# Nanobody variants against bacterial N-(5'-phosphoribosyl)anthranilate isomerase

Target sequence: MWVKICGLTNLHDAQTALQAGADALGFLFVGSSPRYLPHHSPHWQEWLTEIRNQRRRRAEPPQLALVMSALEELPTAWYLFDAIQWVVPEGASTGDADALRELTKLPLWIALRLPPTLSVDDALEVMRSWTPYAERFVIDTYHPNQLGGTGVVQDWRRAAQICMHAPKRVVLAGGLTPENVAAAVRTVRPAGVDVSSGVEAQVGRKDPAKVQAFIQRAKMAAEGGFG

Starting nanobody, numbered sequentially along the chain: QVQLVESGGGLVQAGGSLRLSCAASGFSEYNLSMNWFRRAPGKEREFVAAIFSSGDGTFYTDSVQGRFTISRDHAKNTVSLQMNSLRPEDTAVYYCAADRVKNGKLKNYWGQGTRVTVSA

Predicted starting complex, target first:
């Protein structure tokens, strides 16, 4: 199971995720985010280079993802990242994604927020329109105002159908925690999982024990067919 | 307001050396991480070298490693790129660039560029 730890705001938390065996590390350049990296760490370029150095010690080094939703969010130091996670704005066309790919030559991970009223067929149609740009998809099905136990199960059933028929590999995001990730992996059967707030001690600060547990439980659930 | 101005470009023979400079005005004691990019004819802009705000950290693209050296003079608020063992493939317009975070917002700054031509 491919596991991404997102919303990393400092060197210590990035090192924690690296050492815990994350397959990707996510860094937010979305200006409205409470995890906006340039706000938390003005000297992020320096310590990101240290992370790039340290990852070489692993047989399978993690990918570094630049998470953004507008062209003006692109730093001049984009060359430090391995991929751009493009968070598609509501009503957006493919033009900005095309510009990013031409400018940076980085692969794009197309991140889509799927409202609860969107059918599987409509979600797949949206994903097909983005397929020429996507190395992979990241889907977010989390709906906090509709979460009861049955609401979570219904969202994962929809996500499972999307993963089964998607044109590219799908990473599941939204509302994942160490306590639910094993069930999410068994139910949805995604190509990967992505977590931000679910492994934090407070907004923008990771909890090392939660990070380790999340990665371990996601990988165990996929590896053993555990479930 | 940060403004970046490159200088030191010119014509040089293959195997030769050239030193580029980037002068920053409005540059504060919170030194910016500074990057050199280049654009070869008919190609897109590519990263060359960086020096980080501490002045101890540097980073180079593979094709220039061991040949180019980036350095900073804090007293003059300048960043330099010493280019040794130049090759015709190094022919490009060279740009210095920086990101600055002010009031929690990222802003990009680019110089106008300086032309380097390496003859065979």
């Amino acid at each position: 199971m491919w596991v991404k730890i997102c919303g990393l705001t400092n060197l210590h938390d990035a090192q924690t995720a690296l050492q815990a065996g994350a397959d990707a590390l996510g860094f937010l350049f979305v200006g409205s985010s409470p995890r906006y990296l340039p706000h938390h760490s003005p000297h992020w370029q320096e310590w990101l280079t240290e992370i790039r150095n340290q990852r070489r010690r692993r047989a399978e080094p993690p990918q570094l993802a630049l998470v953004m939703s507008a062209l003006e969010e692109l730093p001049t130091a984009w060359y430090l990242f391995d991929a751009i996670q493009w968070v598609v704005p509501e009503g957006a066309s493919t033009g900005d994604a095309d510009a990013l790919r031409e400018l940076t030559k980085l692969p794009l991970w197309i991140a889509l927020r799927l409202p609860p009223t969107l059918s599987v067929d409509d979600a797949l149609e949206v994903m097909r329109s983005w397929t020429p740009y996507a190395e992979r998809f990241v889907i977010d099905t989390y709906h906090p105002n509709q979460l009861g136990g049955t609401g979570v199960v219904q969202d994962w059933r929809r996500a499972a159908q999307i993963c089964m028929h998607a044109p590219k590999r799908v990473v599941l995001a939204g509302g994942l925690t160490p306590e639910n990730v094993a069930a999410a992996v068994r139910t949805v059967r995604p190509a990967g999982v992505d977590v931000s707030s679910g492994v934090e001690a407070q907004v923008g600060r990771k909890d090392p024990a939660k990070v380790q547990a999340f990665i371990q439980r996601a990988k165990m659930a996929a590896e053993g067919g555990f479930g | 307001q940060v403004q970046l101005v490159e200088s030191g470009g010119g014509l040089v023979q293959a195997g030769g050396s050239l030193r580029l400079s980037c002068a920053a005005s409005g540059f504060s004691e919170y030194n910016l991480s500074m990057n050199w990019f280049r654009r070869a004819p008919g190609k897109e802009r590519e990263f060359v070298a960086a020096i980080f705000s501490s002045g101890d950290g540097t980073f180079y693209t593979d094709s220039v490693q061991g040949r180019f050296t980036i350095s900073r003079d804090h007293a003059k608020n300048t960043v330099s790129l010493q280019m040794n063992s130049l090759r015709p493939e190094d022919t490009a317009v060279y740009y210095c660039a920086a990101d600055r975070v002010k009031n929690g917002k990222l802003k990009n700054y680019w110089g106008q560029g300086t032309r380097v031509t390496v003859s065979a």

All structures and binding effects described here come from computation, not from measurement.

## S33D and D99G

Replacing Ser33 in CDR1 and Asp99 in CDR3 makes the nanobody far less likely to bind, by the model. In the starting design, Asp99 hydrogen-bonds to target Gln45 and Thr76, including the Thr76 backbone, and rests against Pro75 and Thr76. Binder Ser33 only grazes Gln45.

The variant has no reliable pose, so its contacts are unknown. Glycine cannot supply the carboxylate's hydrogen bonds, which is a plausible cause, although the new charge at position 33 may contribute. The starting design remains the running best.

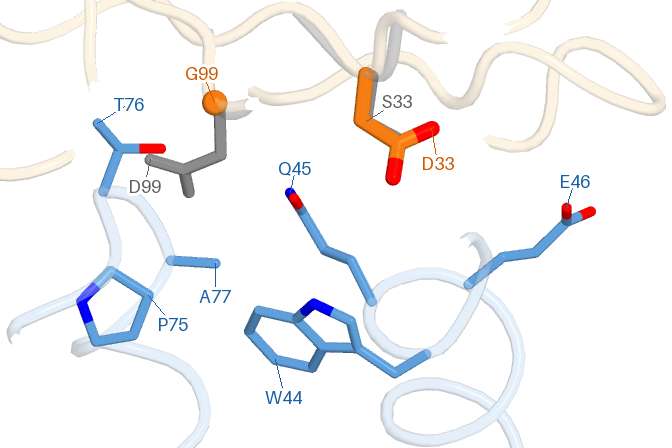
D99G and S33D near target Gln45, Pro75 and Thr76, with old side chains in gray, new ones in orange and target residues in blue. Dashes in these pictures mark polar contacts in a single prediction; the description keeps to bonds found in a majority of the models.

## N35Y and F52T

Predicted affinity decreases sharply with this pair. Binder Asn35 in CDR1 hydrogen-bonds to target Thr76 and Tyr79, while Phe52 in CDR2 lies across the target's helical Gln45, Glu46 and Thr49.

The model cannot place the variant with confidence. Tyrosine may be too large for the polar niche of Asn35, and threonine would cover less of the helix than a phenyl ring. Neither replacement is kept.

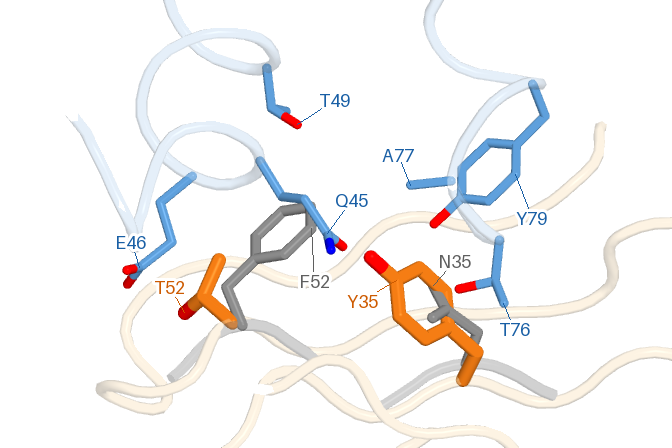
N35Y and F52T laid onto the earlier design's pose, beside target Gln45, Thr49, Thr76 and Tyr79.

## S33N and F52G

These replacements are predicted to destabilize the complex severely, and no dependable pose emerges. Glycine removes the binder ring that covers target Gln45, Glu46 and Thr49, and makes CDR2 more flexible. That seems a greater loss than the faint contact between binder Ser33 and target Gln45, but the effects are not separated. The starting design stays.

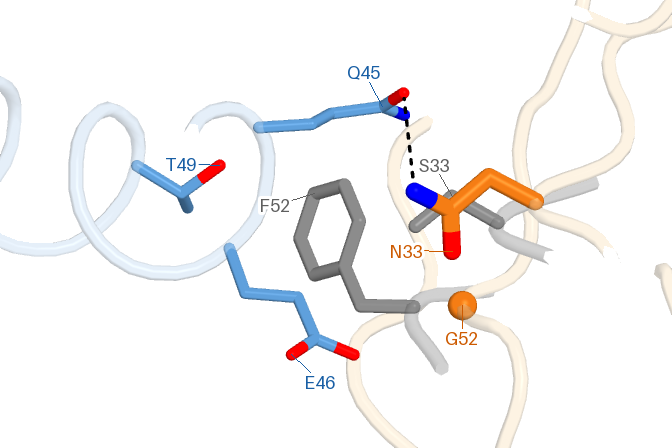
F52G and S33N with target Gln45, Glu46 and Thr49.

## S53D and D99N

The model finds this design much less likely to bind than the start. Binder Ser53 hydrogen-bonds to target His43 and Glu46, so an aspartate there would bring a negative charge close to the glutamate. At binder position 99, asparagine keeps the shape of aspartate but trades an acceptor oxygen for a donor group, which could upset the bonds to target Gln45 and Thr76.

Without a trustworthy pose, both explanations remain inferences. The pair is dropped.

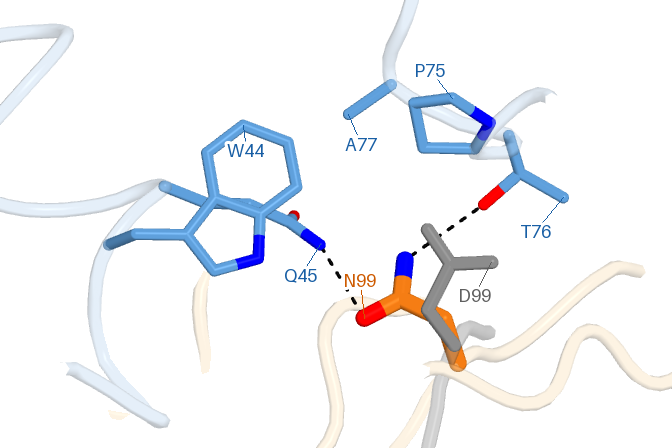
D99N among target Gln45, Pro75 and Thr76.

## G104A and L106I

Together, these CDR3 replacements increase predicted affinity. Binder Gly104 only brushes target Tyr36 and His39, whereas Ala104 sits against Gly31 and Tyr36 and hydrogen-bonds to Tyr36 through its backbone. Binder Ile106 retains the leucine's contacts with target Phe29 and Pro75, but gives up Pro38 and a backbone hydrogen bond to Tyr36. Binder Ala97 also loses touch with target Thr76.

A closer fit at position 104 may outweigh those losses. This design becomes the running best, carrying both replacements.

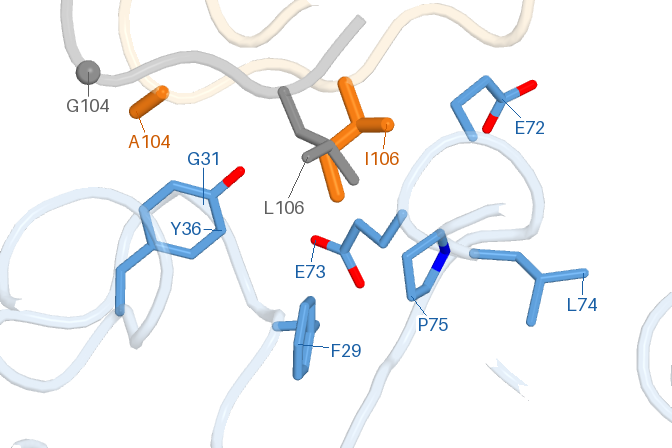
L106I and G104A beside target Phe29, Gly31, Tyr36 and Pro75.

## G57I and I106L

Placing isoleucine at position 57 and returning leucine to 106 is predicted to be helpful. Binder Gly57 in CDR2 has no consistent contact, but Ile57 reaches target Thr49. Leu106 recovers target Pro38 and its backbone hydrogen bond to Tyr36.

Elsewhere, the backbone of binder Ser33 bonds to target Gln45, and binder Phe37 and Ala97 meet target Thr76. Binder Ala104 loses its packing against target Gly31 and Tyr36. Added coverage of the helix and the reseated leucine could each explain the gain, and both pass into the new running best.

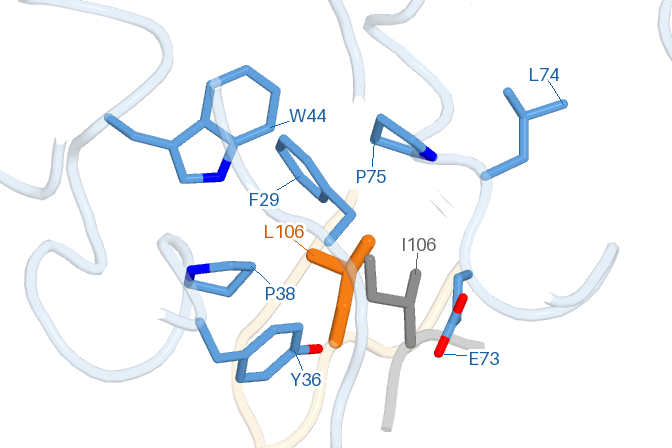
I106L with target Phe29, Tyr36, Pro38 and Pro75.

## A104N and N108W

This CDR3 pair is predicted to stabilize the complex. In the running best, binder Ala104 leans on target His39. Asn104 instead lies against Gly31 and Tyr36 and hydrogen-bonds to the Gly31 backbone, a natural role for an amide beside a loop. Binder Asn108 touches only target Thr76, while Trp108 spreads over Leu74, Pro75, Thr76 and Trp78 and bonds to the Leu74 backbone.

Other contacts shift too: binder Phe52 gains target Tyr79 and binder Ser53 bonds to target His43, while binder Ser33 loses its bonds to target Gln45. Neither replacement can be credited alone, and both are carried forward.

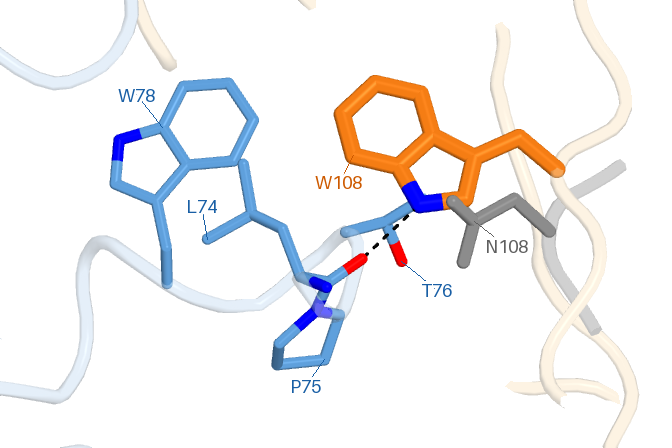
N108W beside target Leu74, Pro75, Thr76 and Trp78.

## I57R and W108V

Predicted affinity increases over the running best. Binder Ile57, which by now rests on target Glu46, gives way to an arginine that runs along Glu46 and Thr49, hydrogen-bonds to the Glu46 backbone and forms a salt bridge with Glu50. A long, positive side chain is a reasonable match for this acidic helix face.

Binder Val108 keeps only target Thr76 from the tryptophan's broad footprint, suggesting that the large ring is dispensable. Binder Ser54 also gains contact with target His43, and binder Leu106 with target Glu73. The design with Arg57 and Val108 becomes the running best.

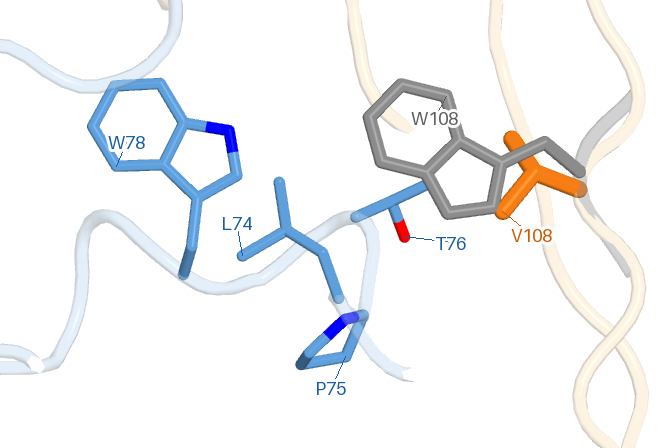
W108V with target Leu74, Pro75, Thr76 and Trp78.

## F52T and S54H

These CDR2 replacements are predicted to be very harmful. In the running best, binder Phe52 contacts target Gln45 and Leu80. Binder Ser54 sits against target His43 and holds Glu46 through both backbone and side chain.

The variant cannot be positioned reliably. Histidine may crowd the serine's site, and the result agrees with the other designs that remove Phe52, though each includes a second replacement. The running best is unchanged.

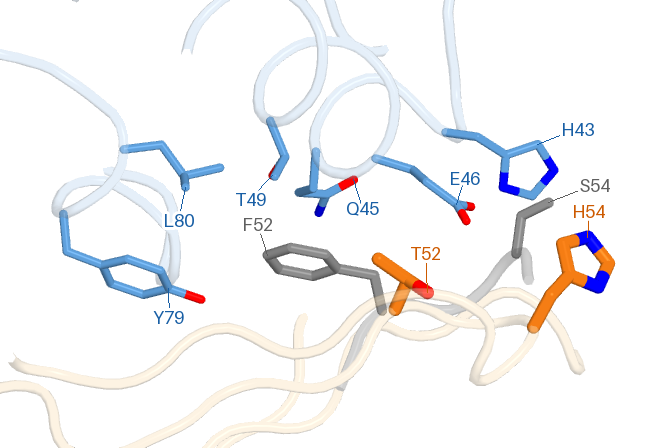
F52T and S54H laid onto the earlier design's pose, near target His43, Gln45, Glu46 and Leu80.

## F59A and L106F

A large decrease in predicted affinity follows, and the pose becomes uncertain. Binder Phe59 in CDR2 covers target Arg52, Tyr79 and Leu80, a surface that alanine is too small to span. Binder Leu106 fits against target Glu73, Leu74 and Pro75, where a rigid aromatic ring may be awkward. Lost packing, crowding or both could be responsible, and neither replacement is retained.

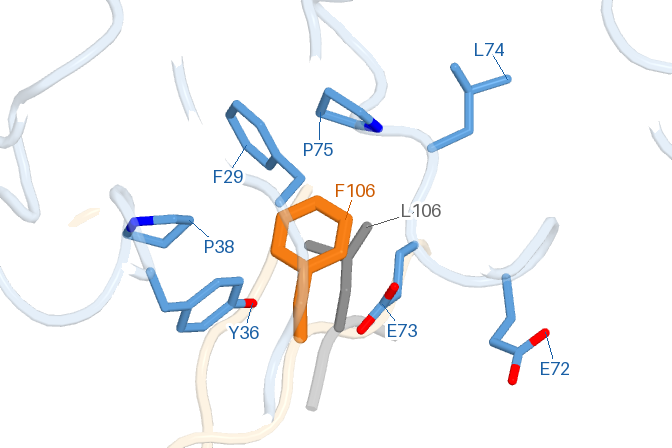
L106F among target Phe29, Tyr36, Glu73, Leu74 and Pro75.

## R57H and V101E

By the model, this design is less likely to bind than the running best. Binder His57 scarcely reaches target Glu46 and lacks the arginine's hydrogen bond and salt bridge. In CDR3, Glu101 touches target Tyr36 and Pro38 just as valine does, but puts a charge against largely nonpolar rings.

Binder Leu106 also loses target Glu73 and Leu74, and binder Ser54 loses target His43. Either replacement could account for the decline, so Arg57 and Val101 stay.

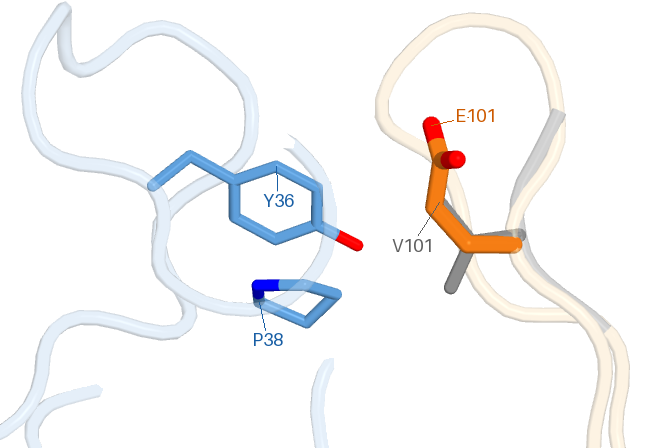
V101E beside target Tyr36 and Pro38.

## R57S and L106I

The pair is predicted to be harmless, leaving modelled affinity about the same. Binder Ser57 hydrogen-bonds to target Glu46 but cannot form the salt bridge with Glu50. Binder Ile106 keeps target Glu73, Leu74 and Pro75 and adds a backbone-to-backbone bond with Glu72. Binder Glu44 gains a salt bridge with target Lys105, and the backbone of binder Asn104 bonds to target Tyr36.

The arginine's salt bridge therefore seems replaceable, either because it contributes little or because these gains offset it. The running best is retained.

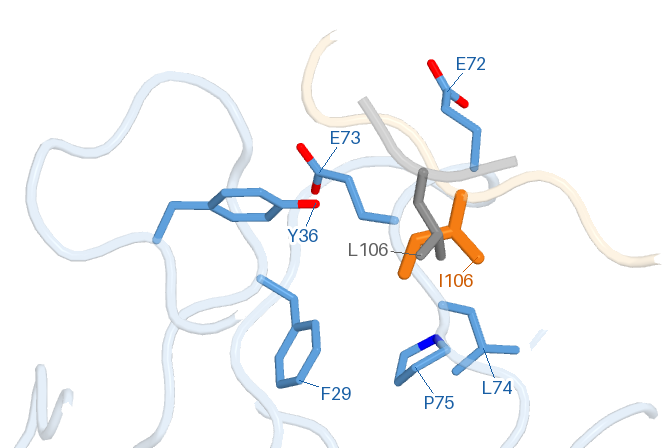
L106I with target Glu72, Glu73, Leu74 and Pro75.

## S33T and V101W

These replacements are predicted to destabilize the complex. Binder Thr33 turns the serine's glancing contact with target Gln45 into packing and a hydrogen bond. Binder Trp101 keeps target Tyr36 and Pro38, bonds to Tyr36 and extends to Trp44 and Pro75. Binder Ser54 loses target His43, but the interface gains contacts overall, so the contacts do not explain the result. Neither replacement is kept.

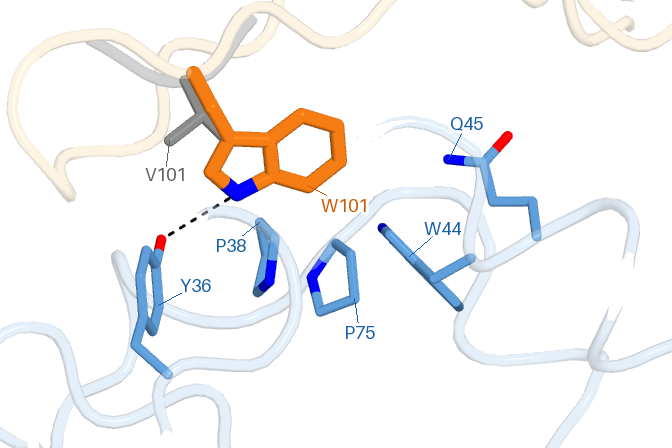
V101W among target Tyr36, Pro38, Trp44 and Pro75.

## N35W and D99G

Predicted affinity falls steeply. In the running best, binder Asn35 and Asp99 both hydrogen-bond to target Thr76, and Asn35 also bonds to Tyr79. The variant yields no credible pose. Tryptophan probably overfills one site while glycine empties the other, which would dismantle the polar network around Thr76. The pair is discarded.

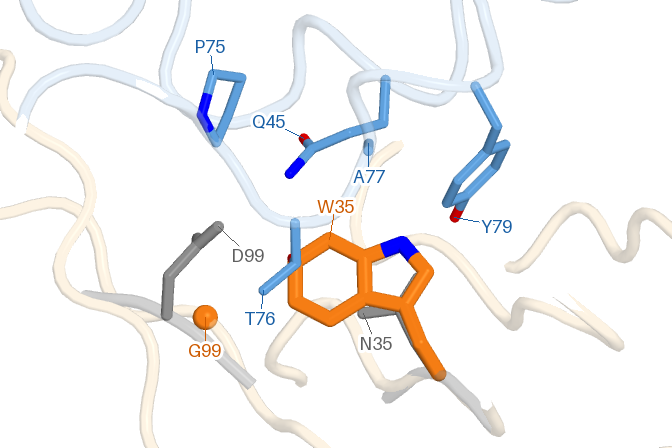
N35W and D99G laid onto the earlier design's pose, beside target Gln45, Thr76 and Tyr79.

## The design with G57R, G104N and N108V

The best design overall is the one reached with I57R and W108V. Its modelled interface is confident, and its predicted affinity is far higher than that of the start.

Final sequence: QVQLVESGGGLVQAGGSLRLSCAASGFSEYNLSMNWFRRAPGKEREFVAAIFSSGDRTFYTDSVQGRFTISRDHAKNTVSLQMNSLRPEDTAVYYCAADRVKNNKLKVYWGQGTRVTVSA

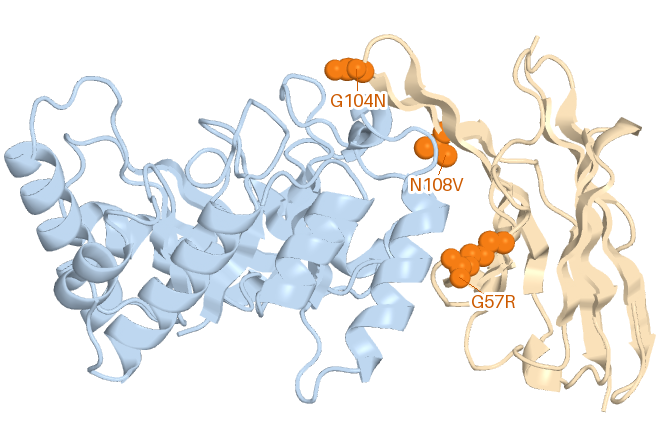
The whole final complex, with the target in pale blue, the binder in pale orange and the side chains that differ from the start as orange spheres.

## What the predictions favor

The predictions favor a compact polar center, with binder Asn35 and Asp99 bonding to target Thr76. Around it, aromatic binder residues cover the target's helices: Phe37, Phe47 and Phe59 meet Tyr79, and Phe52 meets Gln45 and Leu80. Small hydroxyl side chains at binder positions 53 and 54 suit target His43 and Glu46.

Other binder positions allow more choice. Position 57 does best with a side chain that hydrogen-bonds to target Glu46, either arginine or, alongside Ile106, serine. Asn104 suits the target loop at Gly31 and Tyr36. Modest aliphatic residues serve the rest of the CDR3 contact surface, with valine at 101 and 108 and leucine or isoleucine at 106.

The predictions disfavor designs that remove binder Phe52, Phe59 or Asp99, put rings at 35, 54, 101 or 106, or add acids at 33, 53 or 101. Every replacement is tested with a partner, so these warnings apply most firmly to the pairs. Extra contacts alone do not ensure higher predicted affinity.